Scientist: The target is a bacterial deazaflavin-dependent oxidoreductase of the nitroreductase family: MVLPERLAHFNRVVTNRVTGPFAGWLPGFGVVVHKGRRSGKEFRTPLNVFRTDEGFVVALTYGPDTDWVKNVLAAGHADLVTRGRKWRVSDPRLMHDGSRRPMPPGVRQFLGLVGVEDFLLLRRE

The starting nanobody, numbered sequentially along its chain, is: QVQLQESGGGLVQPGGSLRLSCAASGTISNLLYMGWYRQAPGKERELVASILKNGKTDYAESVEGRFTISRDNVKNTLYLQMNSLKPEDTAMYYCRDFYRNSWGQGTQVTVSS

This is the structural model for those sequences.
């Protein structure tokens, strides 16, 4: 019996090896560190993240109506751990793109199958 | 491109009410995910209330139960009903379209006896 999580993990590792020399081991993976808008407590949320010219883009696989997205929008900033570093990010903005152009081609097709068309753009400071 | 214009601010006594409006205009006039922010002197801008395309709302703890965000999709207008106003609510209030990253110029709310 094939475990879907192990197959998904294996595919990410193989993909990262093709691109890895310049981006590190986990260019499509990150953790957003965000402050709860009610509690003030720090939370960490794993996500798929990709670099853009001005910072980073995150596919919103569960949509813009999740607590982590609302926390980042409310604070206007967050920390993002990706590519072996911690980055300060700000100016969060939503983006709707039915063609999923912010994503690499293979990722676009996968997100198309699950119906993801919304993204969060984050500016690196 | 969407342009946003706030109105309805003013001077009000503690315990009073105001209704803010944010009219959206431009080449795309549907409102998908909107919010109200405020900025008091010397403080960072904070999100006060938000409303999704499906009408689902979210509020900052400091205003929950007192403020109500709503919109009229026919008029492309966002509203913030502010009741039981406190001196701490004194700020410049801004509307924002999260998808188009558009901000209004702001409307001042001052709560003072």
């Amino acid at each position: 019996m094939v475990l879907p999580e192990r197959l998904a993990h294996f595919n990410r590792v193989v993909t990262n090896r093709v691109t890895g020399p310049f981006a590190g081991w986990l260019p499509g993976f990150g953790v957003v560190v965000h402050k709860g808008r009610r509690s003030g407590k720090e939370f960490r949320t794993p996500l798929n993240v990709f670099r853009t010219d001005e910072g980073f883009v995150v596919a919103l696989t569960y949509g813009p109506d999740t607590d982590w997205v609302k926390n980042v929008l409310a604070a206007g900033h967050a920390d993002l751990v990706t590519r072996g570093r911690k980055w300060r990010v700000s100016d969060p903005r939503l983006m709707h793109d039915g063609s999923r152009r912010p994503m690499p081609p293979g990722v676009r097709q996968f997100l198309g199958l699950v119906g993801v068309e919304d993204f969060l753009l984050l500016r690196r400071e | 491109q969407v342009q946003l214009q706030e109105s309805g601010g003013g001077l009000v006594q503690p315990g009073g009410s105001l209704r803010l409006s944010c009219a959206a205009s431009g080449t795309i006039s549907n409102l998908l995910y909107m919010g109200w922010y405020r900025q008091a002197p010397g403080k960072e801008r904070e999100l006060v209330a938000s409303i999704l395309k499906n009408g689902k709302t979210d509020y900052a703890e400091s205003v929950e139960g007192r403020f109500t965000i709503s919109r009229d999709n026919v008029k492309n207008t966002l509203y913030l009903q502010m009741n039981s106003l406190k001196p701490e609510d004194t700020a410049m209030y801004y509307c924002r379209d999260f998808y188009r990253n558009s901000w209004g110029q702001g409307t001042q709310v001052t709560v003072s006896s």

Colleague: All the structures and changes in binding here are computed, with none measured in an experiment.

Scientist: Does L32R bring about stronger binding than the starting design's?

Colleague: Yes, stronger binding is predicted. The binder's Leu32, in CDR1, has no lasting contact with the target, whereas arginine lies against the target's His96. The longer side chain probably reaches a surface that leucine cannot. This variant becomes the working design.

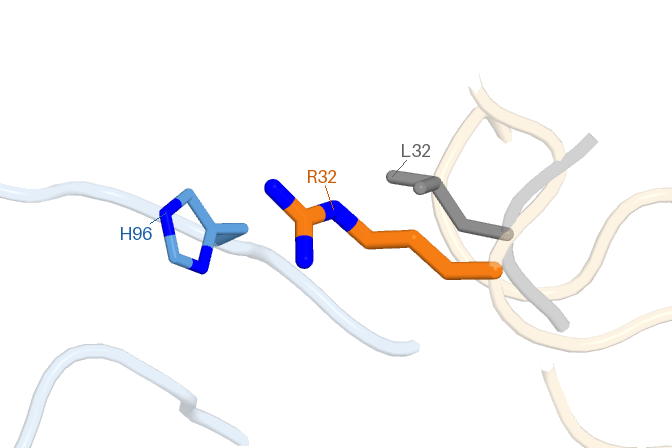
L32R beside the target's His96, with the old side chain in gray, the new one in orange and target residues in blue. These views use one predicted model apiece and draw its polar contacts as dashes; the discussion ignores those that don't recur across predictions.

Scientist: What's the verdict on Y99N?

Colleague: Unfavourable, with much weaker predicted binding. Tyr99, in CDR3, rests against the target's Leu94, Met95, His96 and Asp118, and hydrogen-bonds to Asp118. With asparagine, the binder has no reliable modelled placement. A small amide presumably cannot replace the ring's broad surface or its reach.

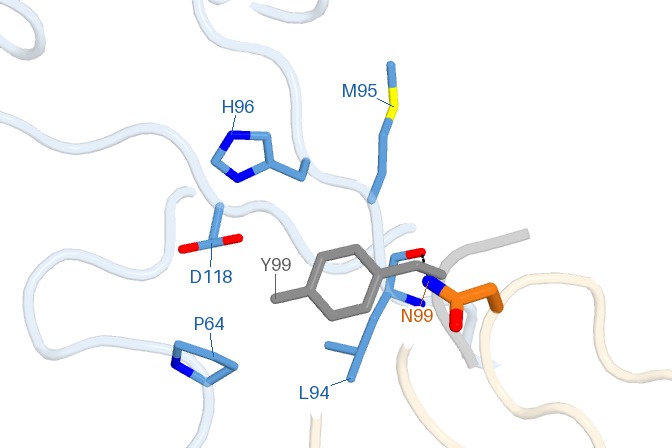
Y99N with the target's Pro64, Leu94, Met95, His96 and Asp118.

Scientist: Should N101D be avoided?

Colleague: Not necessarily; it's predicted to be about neutral. Asn101, in CDR3, leans on the target's Arg93, and aspartate does the same. An acid beside an arginine looks attractive, but no salt bridge appears. The working design keeps asparagine.

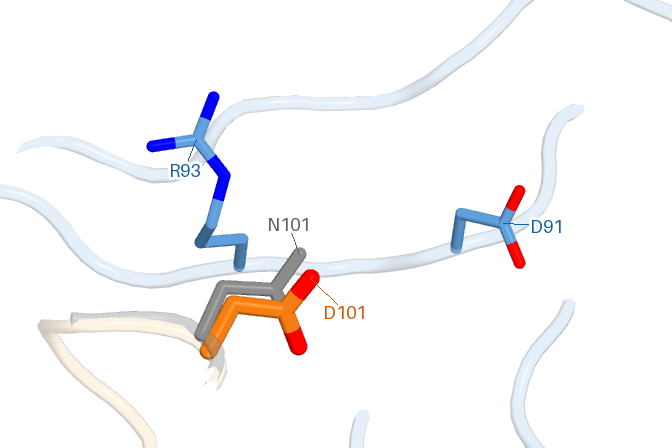
N101D with the target's Asp91 and Arg93.

Scientist: How does Y33F compare with the working design?

Colleague: It probably matches it in predicted binding. At this CDR1 position, either ring meets the target's Pro64, Leu73 and Leu94. These neighbours are nonpolar, so the hydroxyl seems to add little. With nothing gained, Tyr33 stays.

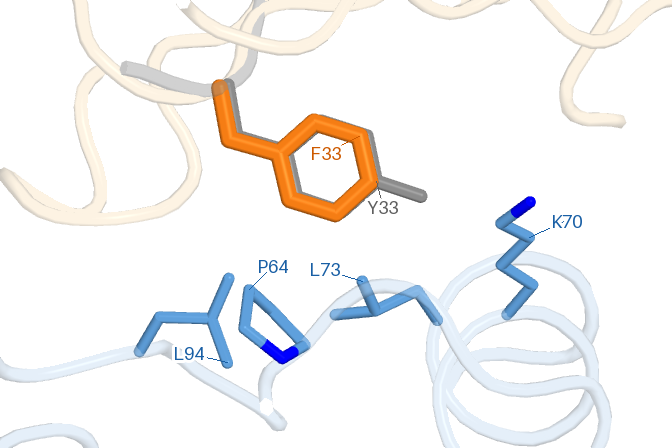
Y33F with the target's Pro64, Lys70, Leu73 and Leu94.

Scientist: For Y99T, which way does binding move?

Colleague: Downward: predicted binding deteriorates sharply, and the complex has no dependable arrangement. Threonine offers a hydroxyl, but on a side chain probably too short to cover the target's Leu94 to His96 and reach Asp118 as tyrosine does.

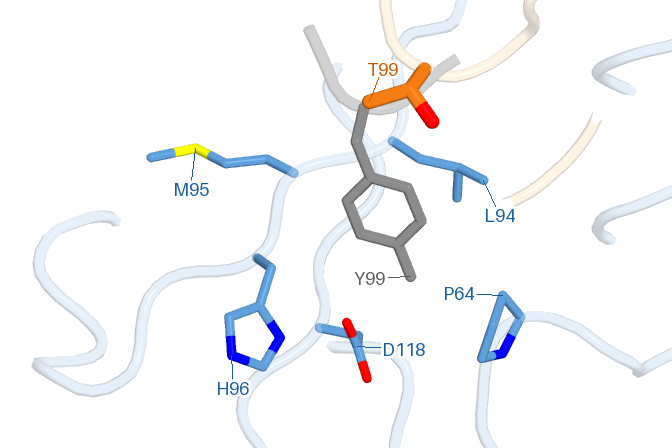
Y99T with the target's Pro64, Leu94, Met95, His96 and Asp118.

Scientist: Does F98Y give stronger binding than the working design has?

Colleague: No, predicted binding weakens. Phe98, in CDR3, sits against the target's Leu73 and Leu94, and its backbone hydrogen-bonds to that of Leu94. Tyrosine preserves all this, so the contacts don't explain the loss. Possibly a hydroxyl is costly to bury beside leucines.

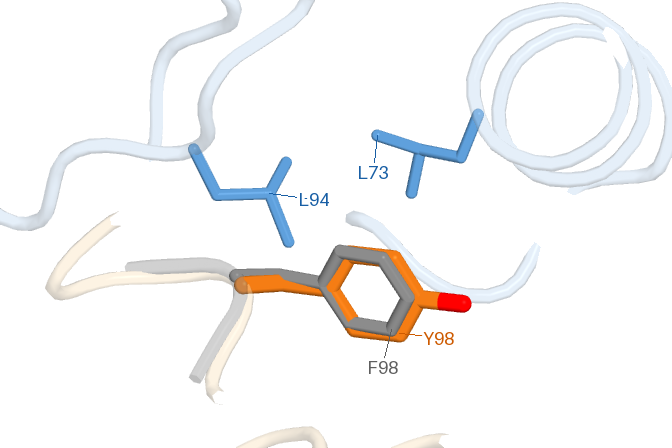
F98Y with the target's Leu73 and Leu94.

Scientist: What's the verdict on F98W?

Colleague: Unfavourable, with far weaker binding expected. Tryptophan still meets the target's Leu73 and Leu94 and keeps the backbone hydrogen bond. The larger ring may fit awkwardly, though the contacts themselves show no cause.

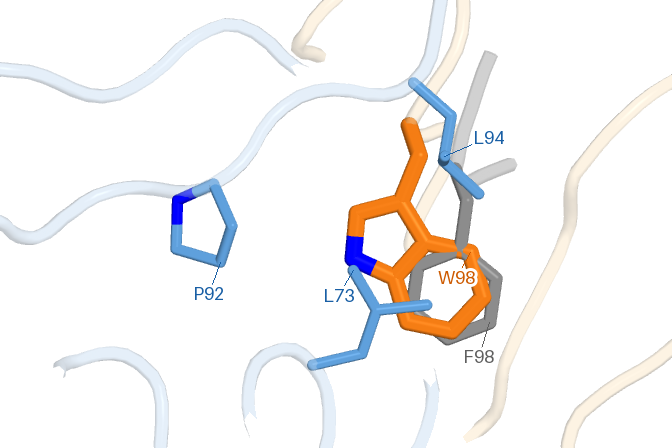
F98W with the target's Leu73, Pro92 and Leu94.

Scientist: Should F98D be avoided?

Colleague: Yes, predicted binding drops steeply, and the binder can no longer be placed with confidence. Aspartate removes the ring that lay against the target's Leu73 and Leu94, and its charge is probably ill suited to that greasy surface.

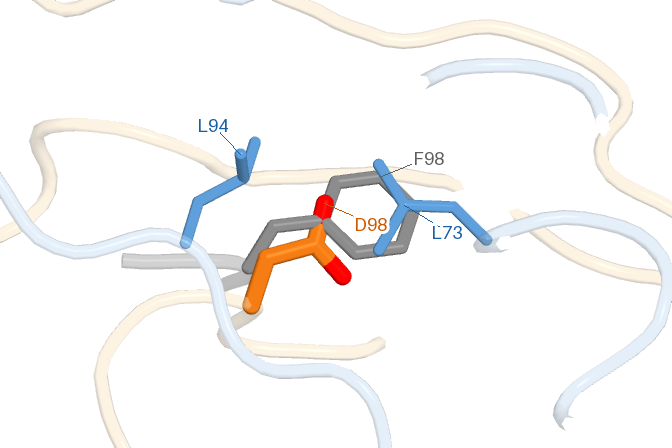
F98D with the target's Leu73 and Leu94.

Scientist: How does N101K fare against the working design?

Colleague: It probably outperforms it, going by the prediction. Like asparagine, lysine lies along the target's Arg93, although it brings positive charges close together. Elsewhere, the binder's Asp58 gains a salt bridge to the target's Arg38, while the binder's Tyr99 stops pressing against Asp118 but keeps its hydrogen bond.

Scientist: Why would lysine help beside an arginine?

Colleague: The contacts don't settle that. Aspartate is predicted to be neutral here, so simple charge pairing with Arg93 is a poor guide. Lysine's long carbon chain may offer a better surface, or the adjustments elsewhere may matter. N101K joins L32R in the working design.

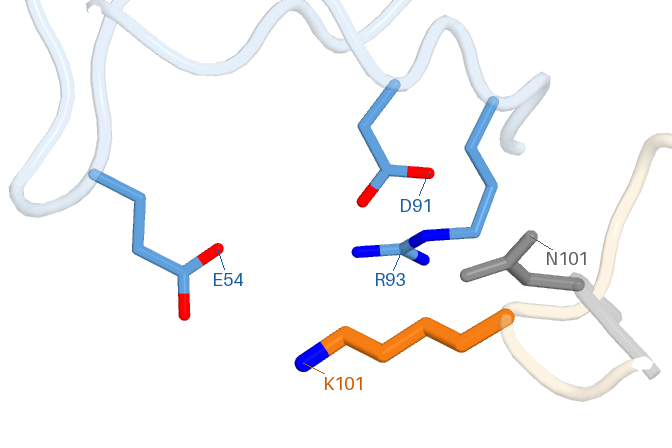
N101K with the target's Glu54, Asp91 and Arg93.

Scientist: With Lys101 in place, what direction does binding take for Y99T?

Colleague: Downward: computed binding again falls a long way, with no trustworthy placement of the binder. Tyrosine still spans the target's Leu94, Met95 and His96 and bonds to Asp118 in the working design, and Lys101 apparently cannot make up for its removal.

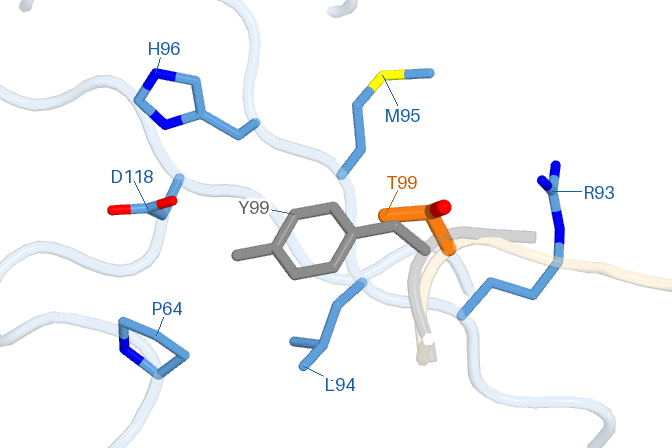
Y99T with the target's Pro64, Arg93, Leu94, Met95, His96 and Asp118.

Scientist: Does F98L strengthen binding?

Colleague: No, it is predicted to weaken greatly. Leucine gives up the target's Leu73 and Leu94, including the backbone bond, and touches Ala74 as the binder settles differently. The binder's Arg32 leaves His96 for a salt bridge with Asp65, its Tyr33 trades Pro64 and Leu94 for Lys70, and its Tyr37 gains a hydrogen bond to the Ala74 backbone. Being hydrophobic seems insufficient at position 98; the flat ring may be what holds the loop in register.

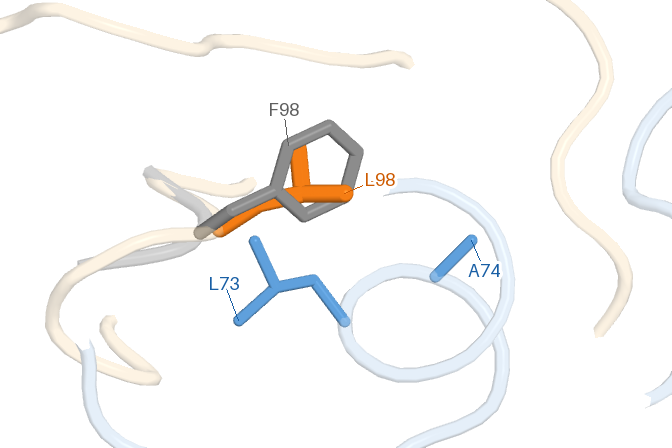
F98L with the target's Leu73 and Ala74, the old binder laid onto the new pose.

Scientist: What's the verdict on D58I?

Colleague: Unfavourable, with much weaker modelled binding. Asp58, in CDR2, forms salt bridges with Arg37 and Arg38 in a target loop. Isoleucine cannot pair with those charges, which probably explains why no convincing arrangement of the complex emerges.

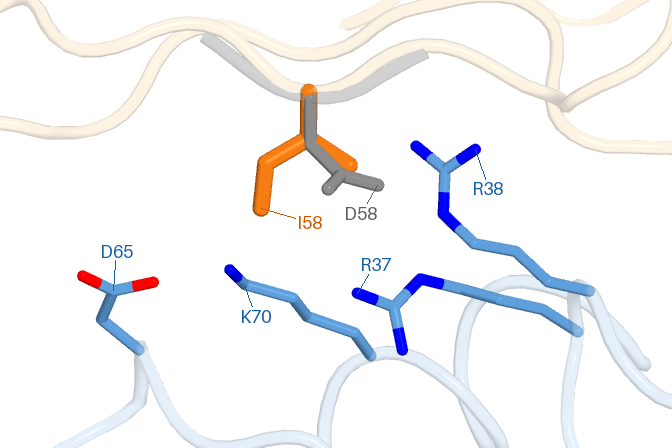
D58I with the target's Arg37, Arg38, Asp65 and Lys70, the variant laid onto the earlier design's pose.

Scientist: Should R96W be avoided?

Colleague: Yes, predicted binding drops. The binder's Arg96, in CDR3, hydrogen-bonds to the backbone of the target's Pro92, while tryptophan finds no stable partner. The binder repositions, and its framework residues Tyr37 and Leu47 lose their hold on the target's Leu73 backbone and Ala74. New contacts form, from the binder's Tyr33 to Asp65, Asp58 to Lys70 and Tyr99 to Pro64, but they apparently don't compensate. Arginine's long, flexible hydrogen-bond donor may help set the binder's orientation.

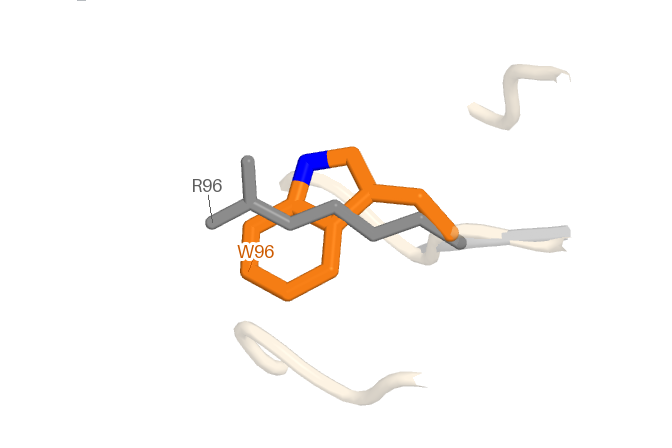
R96W, with the old binder laid onto the new pose and no target residue near enough to draw.

Scientist: How does L52F compare with the working design?

Colleague: It probably outperforms it in computed binding. Leu52, in CDR2, touches the target's Asp65, and phenylalanine covers Pro64 as well, while the binder's Tyr33 lets go of that proline. Aromatic rings often sit well against proline, which may account for the gain. L52F is carried forward with L32R+N101K.

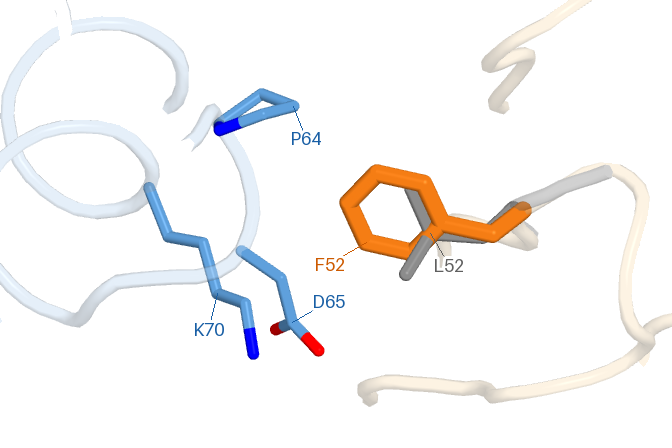
L52F with the target's Pro64, Asp65 and Lys70.

Scientist: For F98V, which way does binding go?

Colleague: Downward, and by a large predicted margin. Valine only grazes the target's Leu73 and Leu94, and the backbone bond disappears. The binder's Tyr33 and Tyr37 also lose Leu73, and its Leu47 loses Ala74, although its Lys101 gains a salt bridge to the target's Asp91. Valine seems too small to support the surrounding interface.

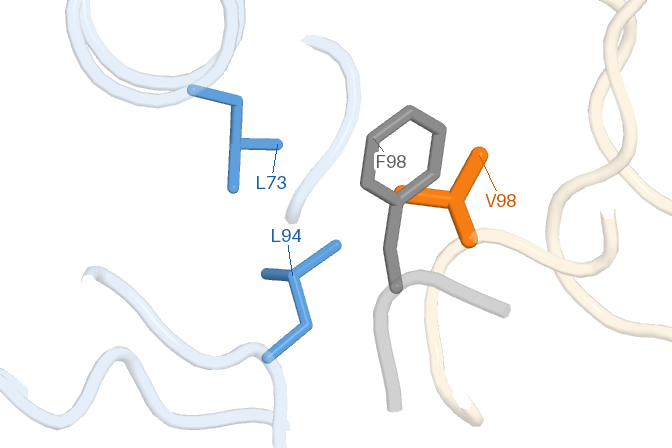
F98V with the target's Leu73 and Leu94.

Scientist: Does F98H bring about stronger binding?

Colleague: No, far weaker binding is expected. Histidine keeps the contact with the target's Leu73 and the backbone bond to Leu94, but no longer nestles against Leu94. Its smaller, more polar ring is probably a poor partner for the leucines.

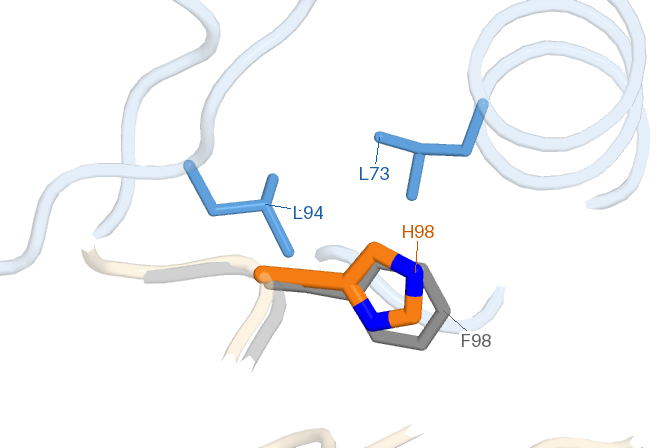
F98H with the target's Leu73 and Leu94.

Scientist: What's the verdict on F98Y now that Phe52 and Lys101 are present?

Colleague: Unfavourable, and this time the predicted loss is large. Tyrosine again retains the contacts with the target's Leu73 and Leu94 and the backbone bond. A buried hydroxyl remains a plausible cost, but the contacts explain neither the loss nor its greater size. Phe98 stays.

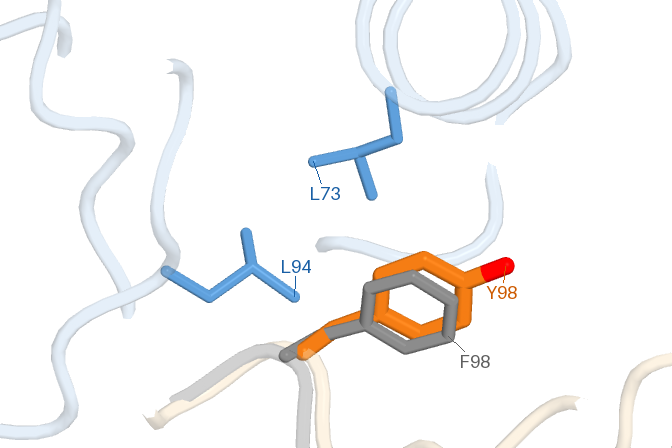
F98Y with the target's Leu73 and Leu94.

Scientist: Which design comes out best overall?

Colleague: L32R+L52F+N101K, which is predicted to bind far better than the start and has a confidently modelled interface. Its sequence is: QVQLQESGGGLVQPGGSLRLSCAASGTISNLRYMGWYRQAPGKERELVASIFKNGKTDYAESVEGRFTISRDNVKNTLYLQMNSLKPEDTAMYYCRDFYRKSWGQGTQVTVSS

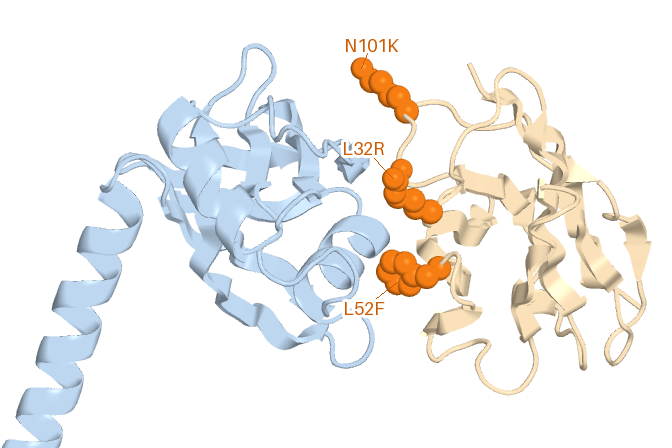
The whole final complex, with the target in pale blue, the binder in pale orange and the side chains that differ from the start as orange spheres.

Scientist: So what does this target want from a binder?

Colleague: The predictions favour keeping the CDR3 core. Phe98 lies against the target's Leu73 and Leu94 and pairs with the Leu94 backbone, Tyr99 covers Leu94 to His96 and bonds to Asp118, and Arg96 reaches the Pro92 backbone. Next to that core, the binder's position 33 accepts tyrosine or phenylalanine, and its Tyr37 and Leu47 meet the target's helix at Leu73 and Ala74.

On the polar side, they favour an acid at binder position 58, facing the target's Arg37. The final model also pairs the binder's Glu64 with Arg38 and its Lys56 with Asp65, and bonds its Tyr59 backbone to Arg38, though no variant probes those positions. The predicted gains come from longer or larger side chains around the core: Arg32, which touches and finally hydrogen-bonds to the target's His96, Phe52 over Pro64 and Asp65, and Lys101 along Arg93.

They argue against small polar residues at binder position 99, isoleucine at 58 and tryptophan at 96. At 98, every replacement tried is predicted to bind less well than phenylalanine, even those that keep the same contacts.